The target is a HIT domain-containing protein, named for the histidine triad of its family. The site lies where several strands meet their neighbouring loops, and it combines a cluster of histidines with hydrophobic side chains and the start of the chain.

Target sequence: MGTLGAGPEEEILSPVLGQAPTHFLVVPKAHISSVAGVDESNQATVGHIFTVIAKLCKELELDSYRVVSNIGDQAGQSVPHLHFHVLSGRDMTWPPG

The binder is a 119-residue nanobody that starts as: EVQLQESGGGLVQAGGSLRLSCAASGRTDDIWFMGWFRQAPGKEREFVAEILTDGDSTYYADSVKGRFTISRDNAKNTVYLQMNSLKPEDTAVYYCAAADSYNDRYNYWGQGTQVTVSS

Modelled complex:
Amino acid sequence: MGTLGAGPEEEILSPVLGQAPTHFLVVPKAHISSVAGVDESNQATVGHIFTVIAKLCKELELDSYRVVSNIGDQAGQSVPHLHFHVLSGRDMTWPPG
Amino acid sequence: EVQLQESGGGLVQAGGSLRLSCAASGRTDDIWFMGWFRQAPGKEREFVAEILTDGDSTYYADSVKGRFTISRDNAKNTVYLQMNSLKPEDTAVYYCAAADSYNDRYNYWGQGTQVTVSS
Repeated sequence: MGTLGAGPEEEILSPVLGQAPTHFLVVPKAHISSVAGVDESNQATVGHIFTVIAKLCKELELDSYRVVSNIGDQAGQSVPHLHFHVLSGRDMTWPPG
Repeated sequence: EVQLQESGGGLVQAGGSLRLSCAASGRTDDIWFMGWFRQAPGKEREFVAEILTDGDSTYYADSVKGRFTISRDNAKNTVYLQMNSLKPEDTAVYYCAAADSYNDRYNYWGQGTQVTVSS
């Protein structure tokens, strides 16, 4: 499964192999470096991204899922472009790391 | 595993242009981001540009924005860096890198290609 019906403000990436039975990324086309780079000038983009996630999860009939975004080296961020992992299809553990 | 092979580096006069290429081979299906980094002598490796492998969204470091363009050839698993209006400050080893979905980080790297910009 490749791209899942992306709109004009975002990209959706679906890997062949992922960290869960369902794993996809939602990425804004507008550049934001990470959640730490969110402010009043770009907050609408982030709100839209969560609307997209909710819609896709409903369309894919995902009852439970985890949304992850990494900020900073210790959290594992090495890609300097805000992106959100959506993971589903298995029991998600706590602690999350 | 993924292998990355850079080409196109060399010596160029200030104000000139070069085009770097990075060919990816191996298990490329899970690569989400490809990009370029550079390292000048005595400095840390720094981000230059990236492209998403689907949808062609791009991002640039401020120091190169407007002068460098990253692009991809959809048919060849190849990413390019067009470098225009080169400055002596752009002198560095340029590395191609790829980030996969399994690791969520740039974990595949090429050997690097030298770019030298003379005044």

Numbering runs sequentially along each chain rather than following an antibody scheme. All structures and binding effects here are computed, and none has been measured. Each design is compared with the baseline, the best binder up to that point.

We begin with L52Y/D104S. The binder's Leu52, in CDR2, rests on the target's Glu11 and Val27, while Asp104, in CDR3, hydrogen-bonds to the target's Asn70, His83 and His85. In this model, the pair appears to leave the binder worse at binding. No reliable pose emerges, so there are no new contacts to read. Serine is probably too short for that polar network and tyrosine may crowd its spot, but the effects cannot be separated.

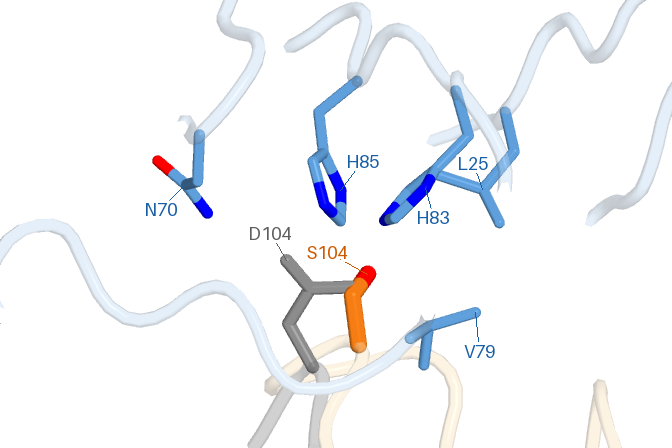
D104S, with the variant laid onto the earlier pose near Asn70, His83 and His85; the old side chain is gray, the new one orange and the target's residues blue. Dashes in these pictures mark polar contacts in a single prediction; the description keeps to bonds found in a majority of the models.

E50D/S101I alters Glu50 in CDR2, which lies against the target's Pro80, and Ser101 in CDR3, which touches the target's Pro15. Together they give an improved predicted affinity and become the baseline. Asp50 hydrogen-bonds to the target's His81, and Ile101 reaches its Met1, Pro15, His23 and Leu25. Binder Asp104 gains a backbone bond with target Ser78, while binder Asp30 and Tyr102 lose bonds to target Val16 and Gln19. A shorter acid and better hydrophobic filling could each help, and neither can claim the credit alone.

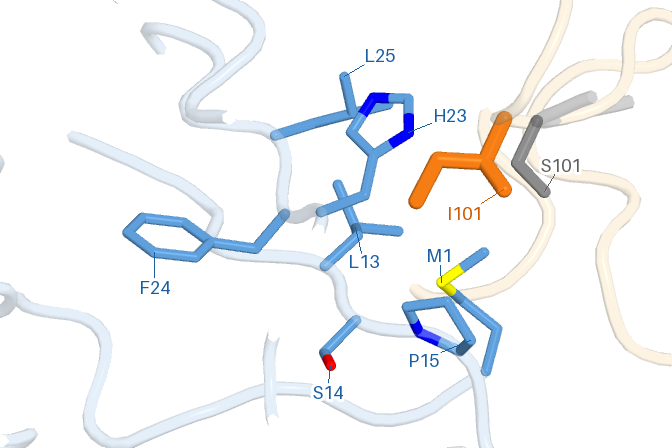
S101I, shown with the target's Met1, Pro15, His23 and Leu25.

Y59I replaces a CDR2 tyrosine lying against the target's His31, Pro80 and His81. Predicted binding goes down. Isoleucine touches the same residues, and the binder's Ser57 even gains a hydrogen bond to His81, so the contacts do not explain the loss.

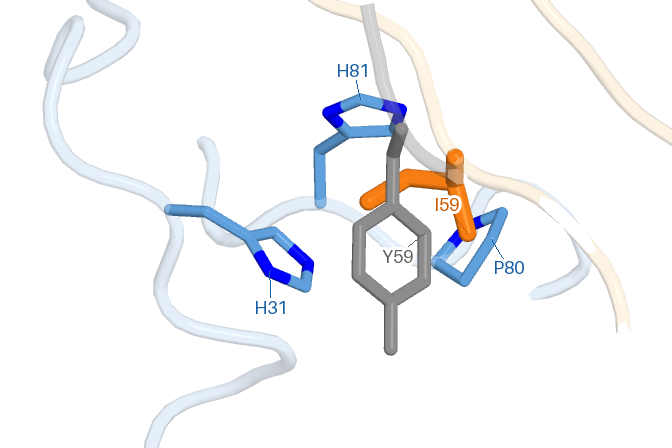
Y59I beside the target's His31, Pro80 and His81.

L52H changes the leucine that now sits against the target's Glu11 and Leu13. It leaves a weaker binder in the prediction, with no dependable pose. A rigid, polar ring may fit poorly where a compact aliphatic side chain sat.

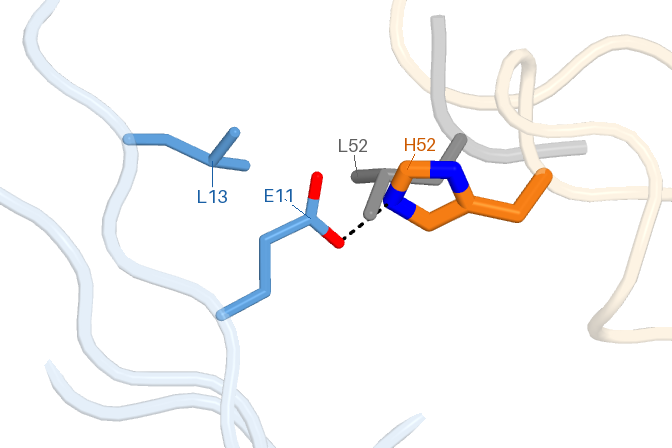
L52H near the target's Glu11 and Leu13.

With D54V, which replaces a CDR2 aspartate touching the target's Met1 and Leu13, modelled binding improves, and the valine is carried forward. It keeps both contacts and adds the target's Gly2. These neighbours offer greasy surface, which likely suits valine better than a carboxylate that must shed water to sit there.

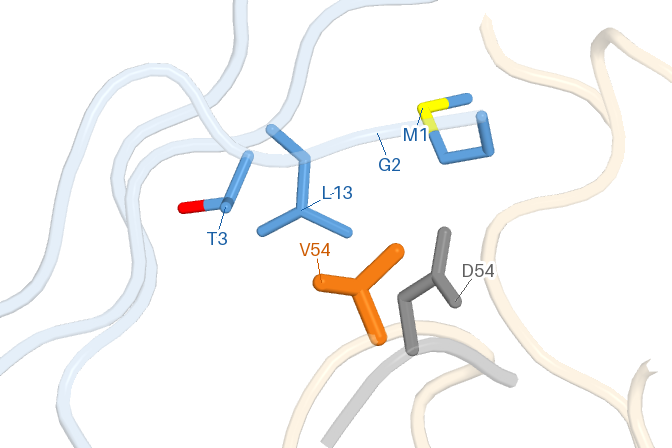
D54V among the target's Met1, Gly2, Thr3 and Leu13.

If L52H/Y59S is applied, removing the leucine from the target's Glu11 and Leu13 and the tyrosine from its His31 and His81, binding is expected to fall sharply. The complex has no trustworthy pose. L52H was already unfavourable alone, and the small serine may add to the damage by uncovering the histidines, though the baseline has also changed in between.

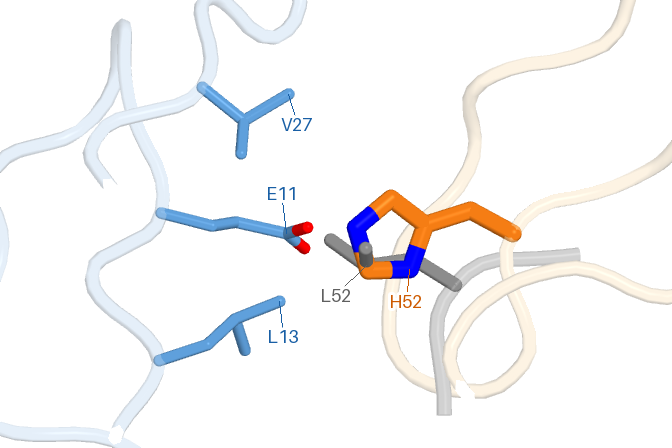
L52H with the target's Glu11, Leu13 and Val27.

Y106Q replaces a CDR3 tyrosine that leans on the target's Val79 and bonds through its backbone to the target's Ser78. The model has it binding better, so it joins the baseline. Gln106 itself only grazes Ser78. Elsewhere, binder Trp32, Phe33 and Ile101 pick up target Leu13, Pro80 and Ser14 respectively, while Phe33 loses His81 and binder Leu52 loses Glu11 and Leu13. Removing the ring may let the loops settle differently, but the local contacts give no clear reason.

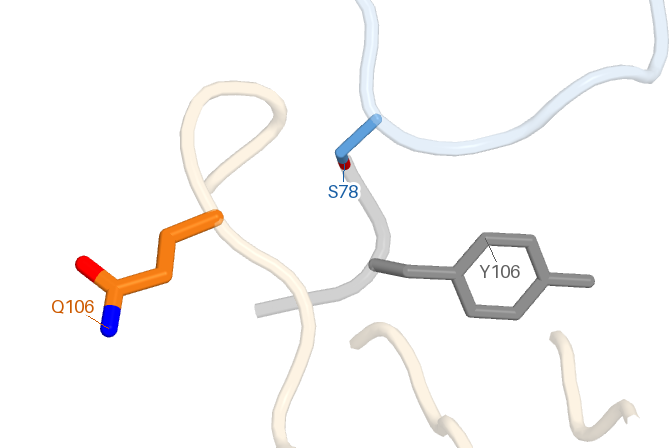
Y106Q near the target's Ser78, with the old binder laid onto the new pose.

R27W/N107T pairs a CDR1 arginine that has no persistent target contact with a CDR3 asparagine that packs against the target's Ser78 and hydrogen-bonds to both its side chain and backbone. The computed affinity is compromised. Trp27 finds no steady partner either, and Thr107 keeps only the side-chain bond. The lost backbone bond is a plausible cause, although an indirect effect of the tryptophan cannot be excluded.

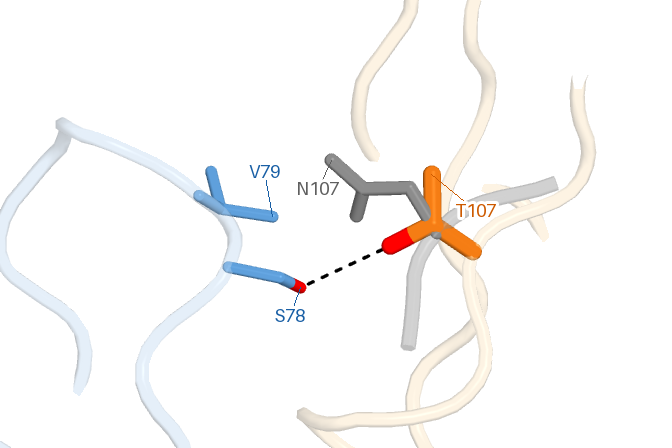
N107T beside the target's Ser78 and Val79.

Y59L returns to the tyrosine, which in this baseline touches only the target's His31. Predicted binding is about level, and the tyrosine stays. Leucine covers both His31 and His81, and gains around binder Asp50 and Leu52 come with losses around Trp32, Phe33 and Ile101. Since isoleucine did worse on an earlier baseline, shape may matter here more than hydrophobicity.

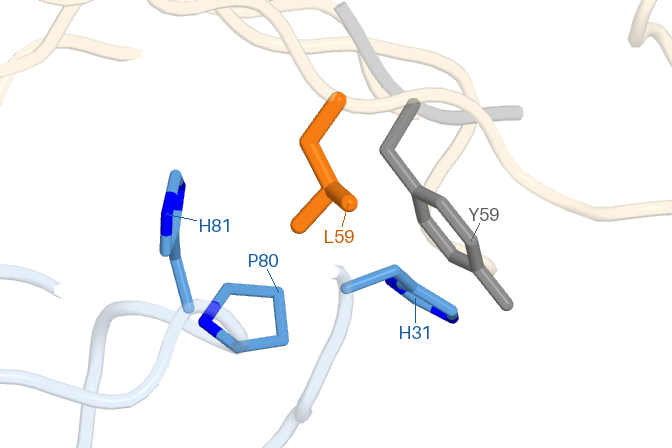
Y59L with the target's His31, Pro80 and His81.

D104N swaps acid for amide at a residue that hydrogen-bonds to the target's Asn70, His83 and Ser78 and packs against its His83 and His85. The result is a weaker predicted binder. Asn104 merely brushes the target's Asn70, Gly76 and His85. As the size hardly changes, the histidine cluster probably wants the carboxylate, with its charge and two accepting oxygens.

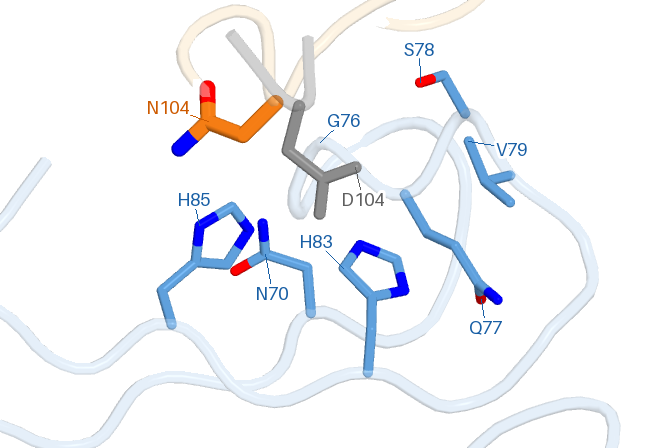
D104N among the target's Asn70, Gly76, Ser78, His83 and His85.

With Y59R in place of the tyrosine on the target's His31, modelled binding is essentially unaffected, and the baseline stands. Arg59 lies along the target's His31 and His81 and hydrogen-bonds to its Pro28 backbone. The binder's Leu52 gains packing while its Trp32, Phe47 and Ile101 lose some, so the changes may simply cancel.

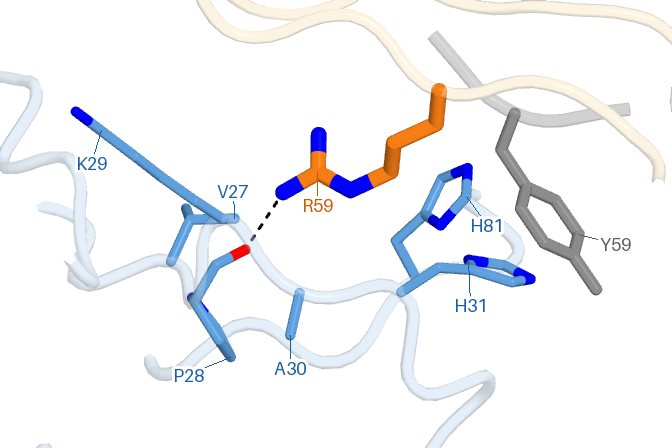
Y59R near the target's Pro28, His31 and His81.

If D104Y puts a ring in place of the aspartate bonded to the target's Asn70, His83 and Ser78, binding is predicted to go down. Tyr104 retains a backbone bond to Ser78 and rests on the target's His85, but the bonds to Asn70 and His83 vanish. As with asparagine, losing the carboxylate is the likely cost, and bulk does not repay it.

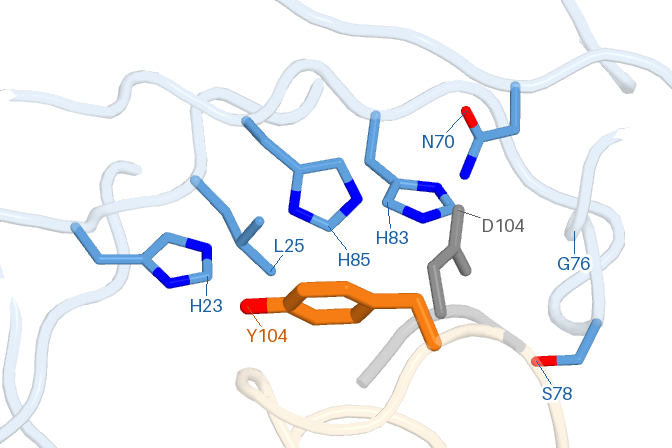
D104Y with the target's Asn70, Ser78, His83 and His85.

S57W enlarges a CDR2 serine that only skims the target's Lys29. In this model, it appears to make binding worse. The tryptophan does pack against the target's Glu11 and Lys29, while binder Ile101 loses target Ser14. Covering charged side chains with a large ring may cost more in lost hydration than it returns.

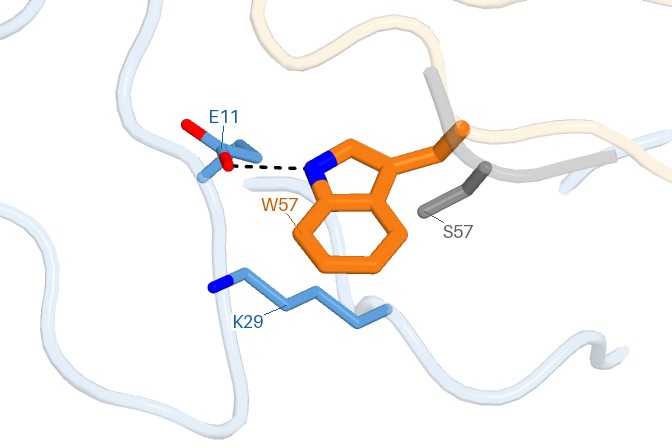
S57W beside the target's Glu11 and Lys29.

L52Q, replacing a leucine that at this stage contacts the target's His81, gives a lower computed affinity. Glutamine makes only glancing contact with the target's Val27 and His81. Together with the histidine result, this suggests that the position prefers a compact, nonpolar side chain.

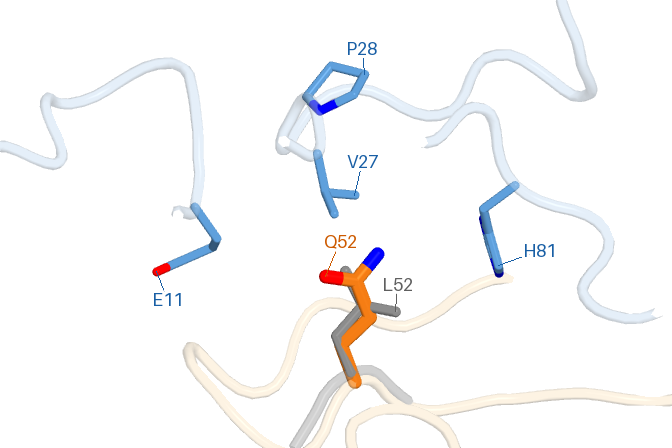
L52Q near the target's Glu11, Val27 and His81.

W32F/N107Q changes the CDR1 tryptophan that spans the target's Met1, Leu13, Leu25, Val27, Val79 and His83, along with the asparagine bonded to its Ser78. Predicted binding drops steeply. Phe32 holds only Leu25, Val79 and His83, Gln107 loses the bond to the Ser78 side chain, and binder Asp104 loses its backbone-to-backbone bond with that serine. An underfilled hydrophobic patch and a disturbed polar network could both contribute.

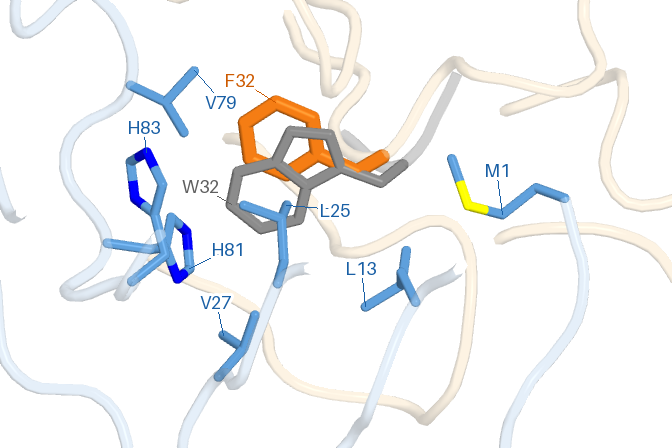
W32F among the target's Met1, Leu13, Leu25, Val27, Val79 and His83.

D29N/D30N neutralises two CDR1 aspartates, the first joined backbone to backbone with the target's Met1, the second lightly touching its Met1, Pro15 and Val16. This makes a stronger binder in the model and becomes the baseline. Asn29 keeps its bond and adds side-chain bonds to the backbone of Met1 and Pro15, while Asn30 stays peripheral. Binder Asp50 and Phe33 also regain target His81, though Trp32 and Ile101 shed some contacts. An amide can donate to backbone carbonyls where a carboxylate cannot, which may explain the gain, but neither replacement was tried alone.

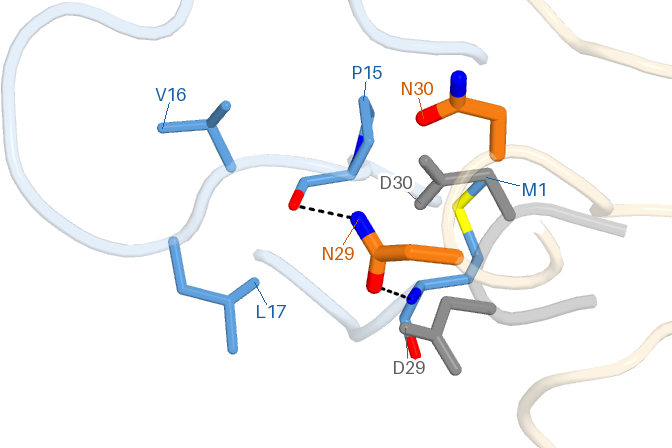
D29N/D30N beside the target's Met1, Pro15, Val16 and Leu17.

Y59F removes the hydroxyl from the tyrosine resting on the target's His31 and His81. Predicted binding is about unchanged, and tyrosine is retained. Phenylalanine touches the same histidines, so the hydroxyl seems to contribute little.

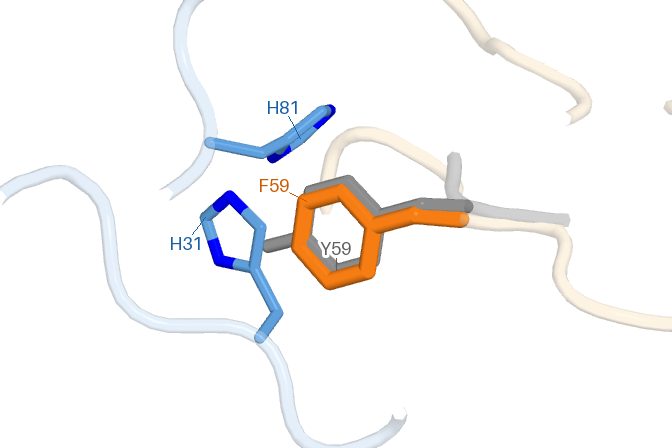
Y59F with the target's His31 and His81.

The best design overall carries D29N/D30N/E50D/D54V/S101I/Y106Q. It is predicted to bind far better than the starting nanobody, with moderate confidence in the modelled interface.

Its sequence is: EVQLQESGGGLVQAGGSLRLSCAASGRTNNIWFMGWFRQAPGKEREFVADILTVGDSTYYADSVKGRFTISRDNAKNTVYLQMNSLKPEDTAVYYCAAADIYNDRQNYWGQGTQVTVSS

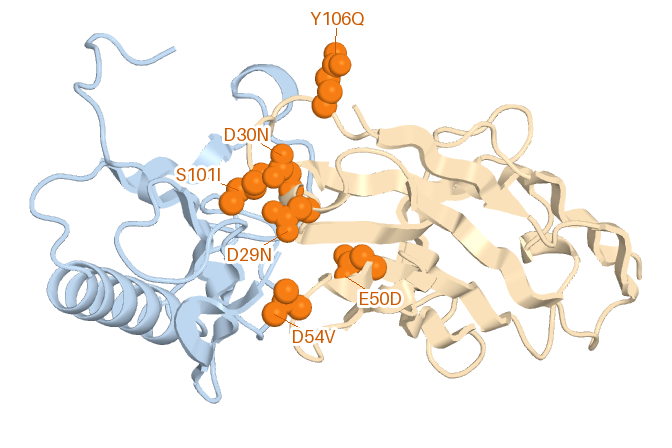
The whole final complex, with the target pale blue, the binder pale orange and the side chains that differ from the start as orange spheres.

The predictions favor a binder that pairs a precise polar anchor with hydrophobic cover. The anchor is Asp104, facing the target's Asn70, His83 and His85, supported by Asn107 on the target's Ser78. The cover comes from Trp32, Val54 and Ile101 over the target's Met1, Leu13, Pro15 and Leu25, with Phe33 on its Val79 and Pro80. The best design also offers a short acid at position 50 to the target's His81 and neutral amides at 29 and 30 near exposed target backbone, though these arrived in paired replacements.

Binder position 52 does best as leucine, and 106 prefers glutamine to tyrosine. Position 59 accepts tyrosine, phenylalanine, leucine or arginine, but fared worse with isoleucine. The models argue against removing the charge at 104, putting polar side chains at 52, adding a bulky ring at 57 or returning an acid to 54. They also give reason for caution in shrinking Trp32 or altering Asn107, each tested only alongside another change.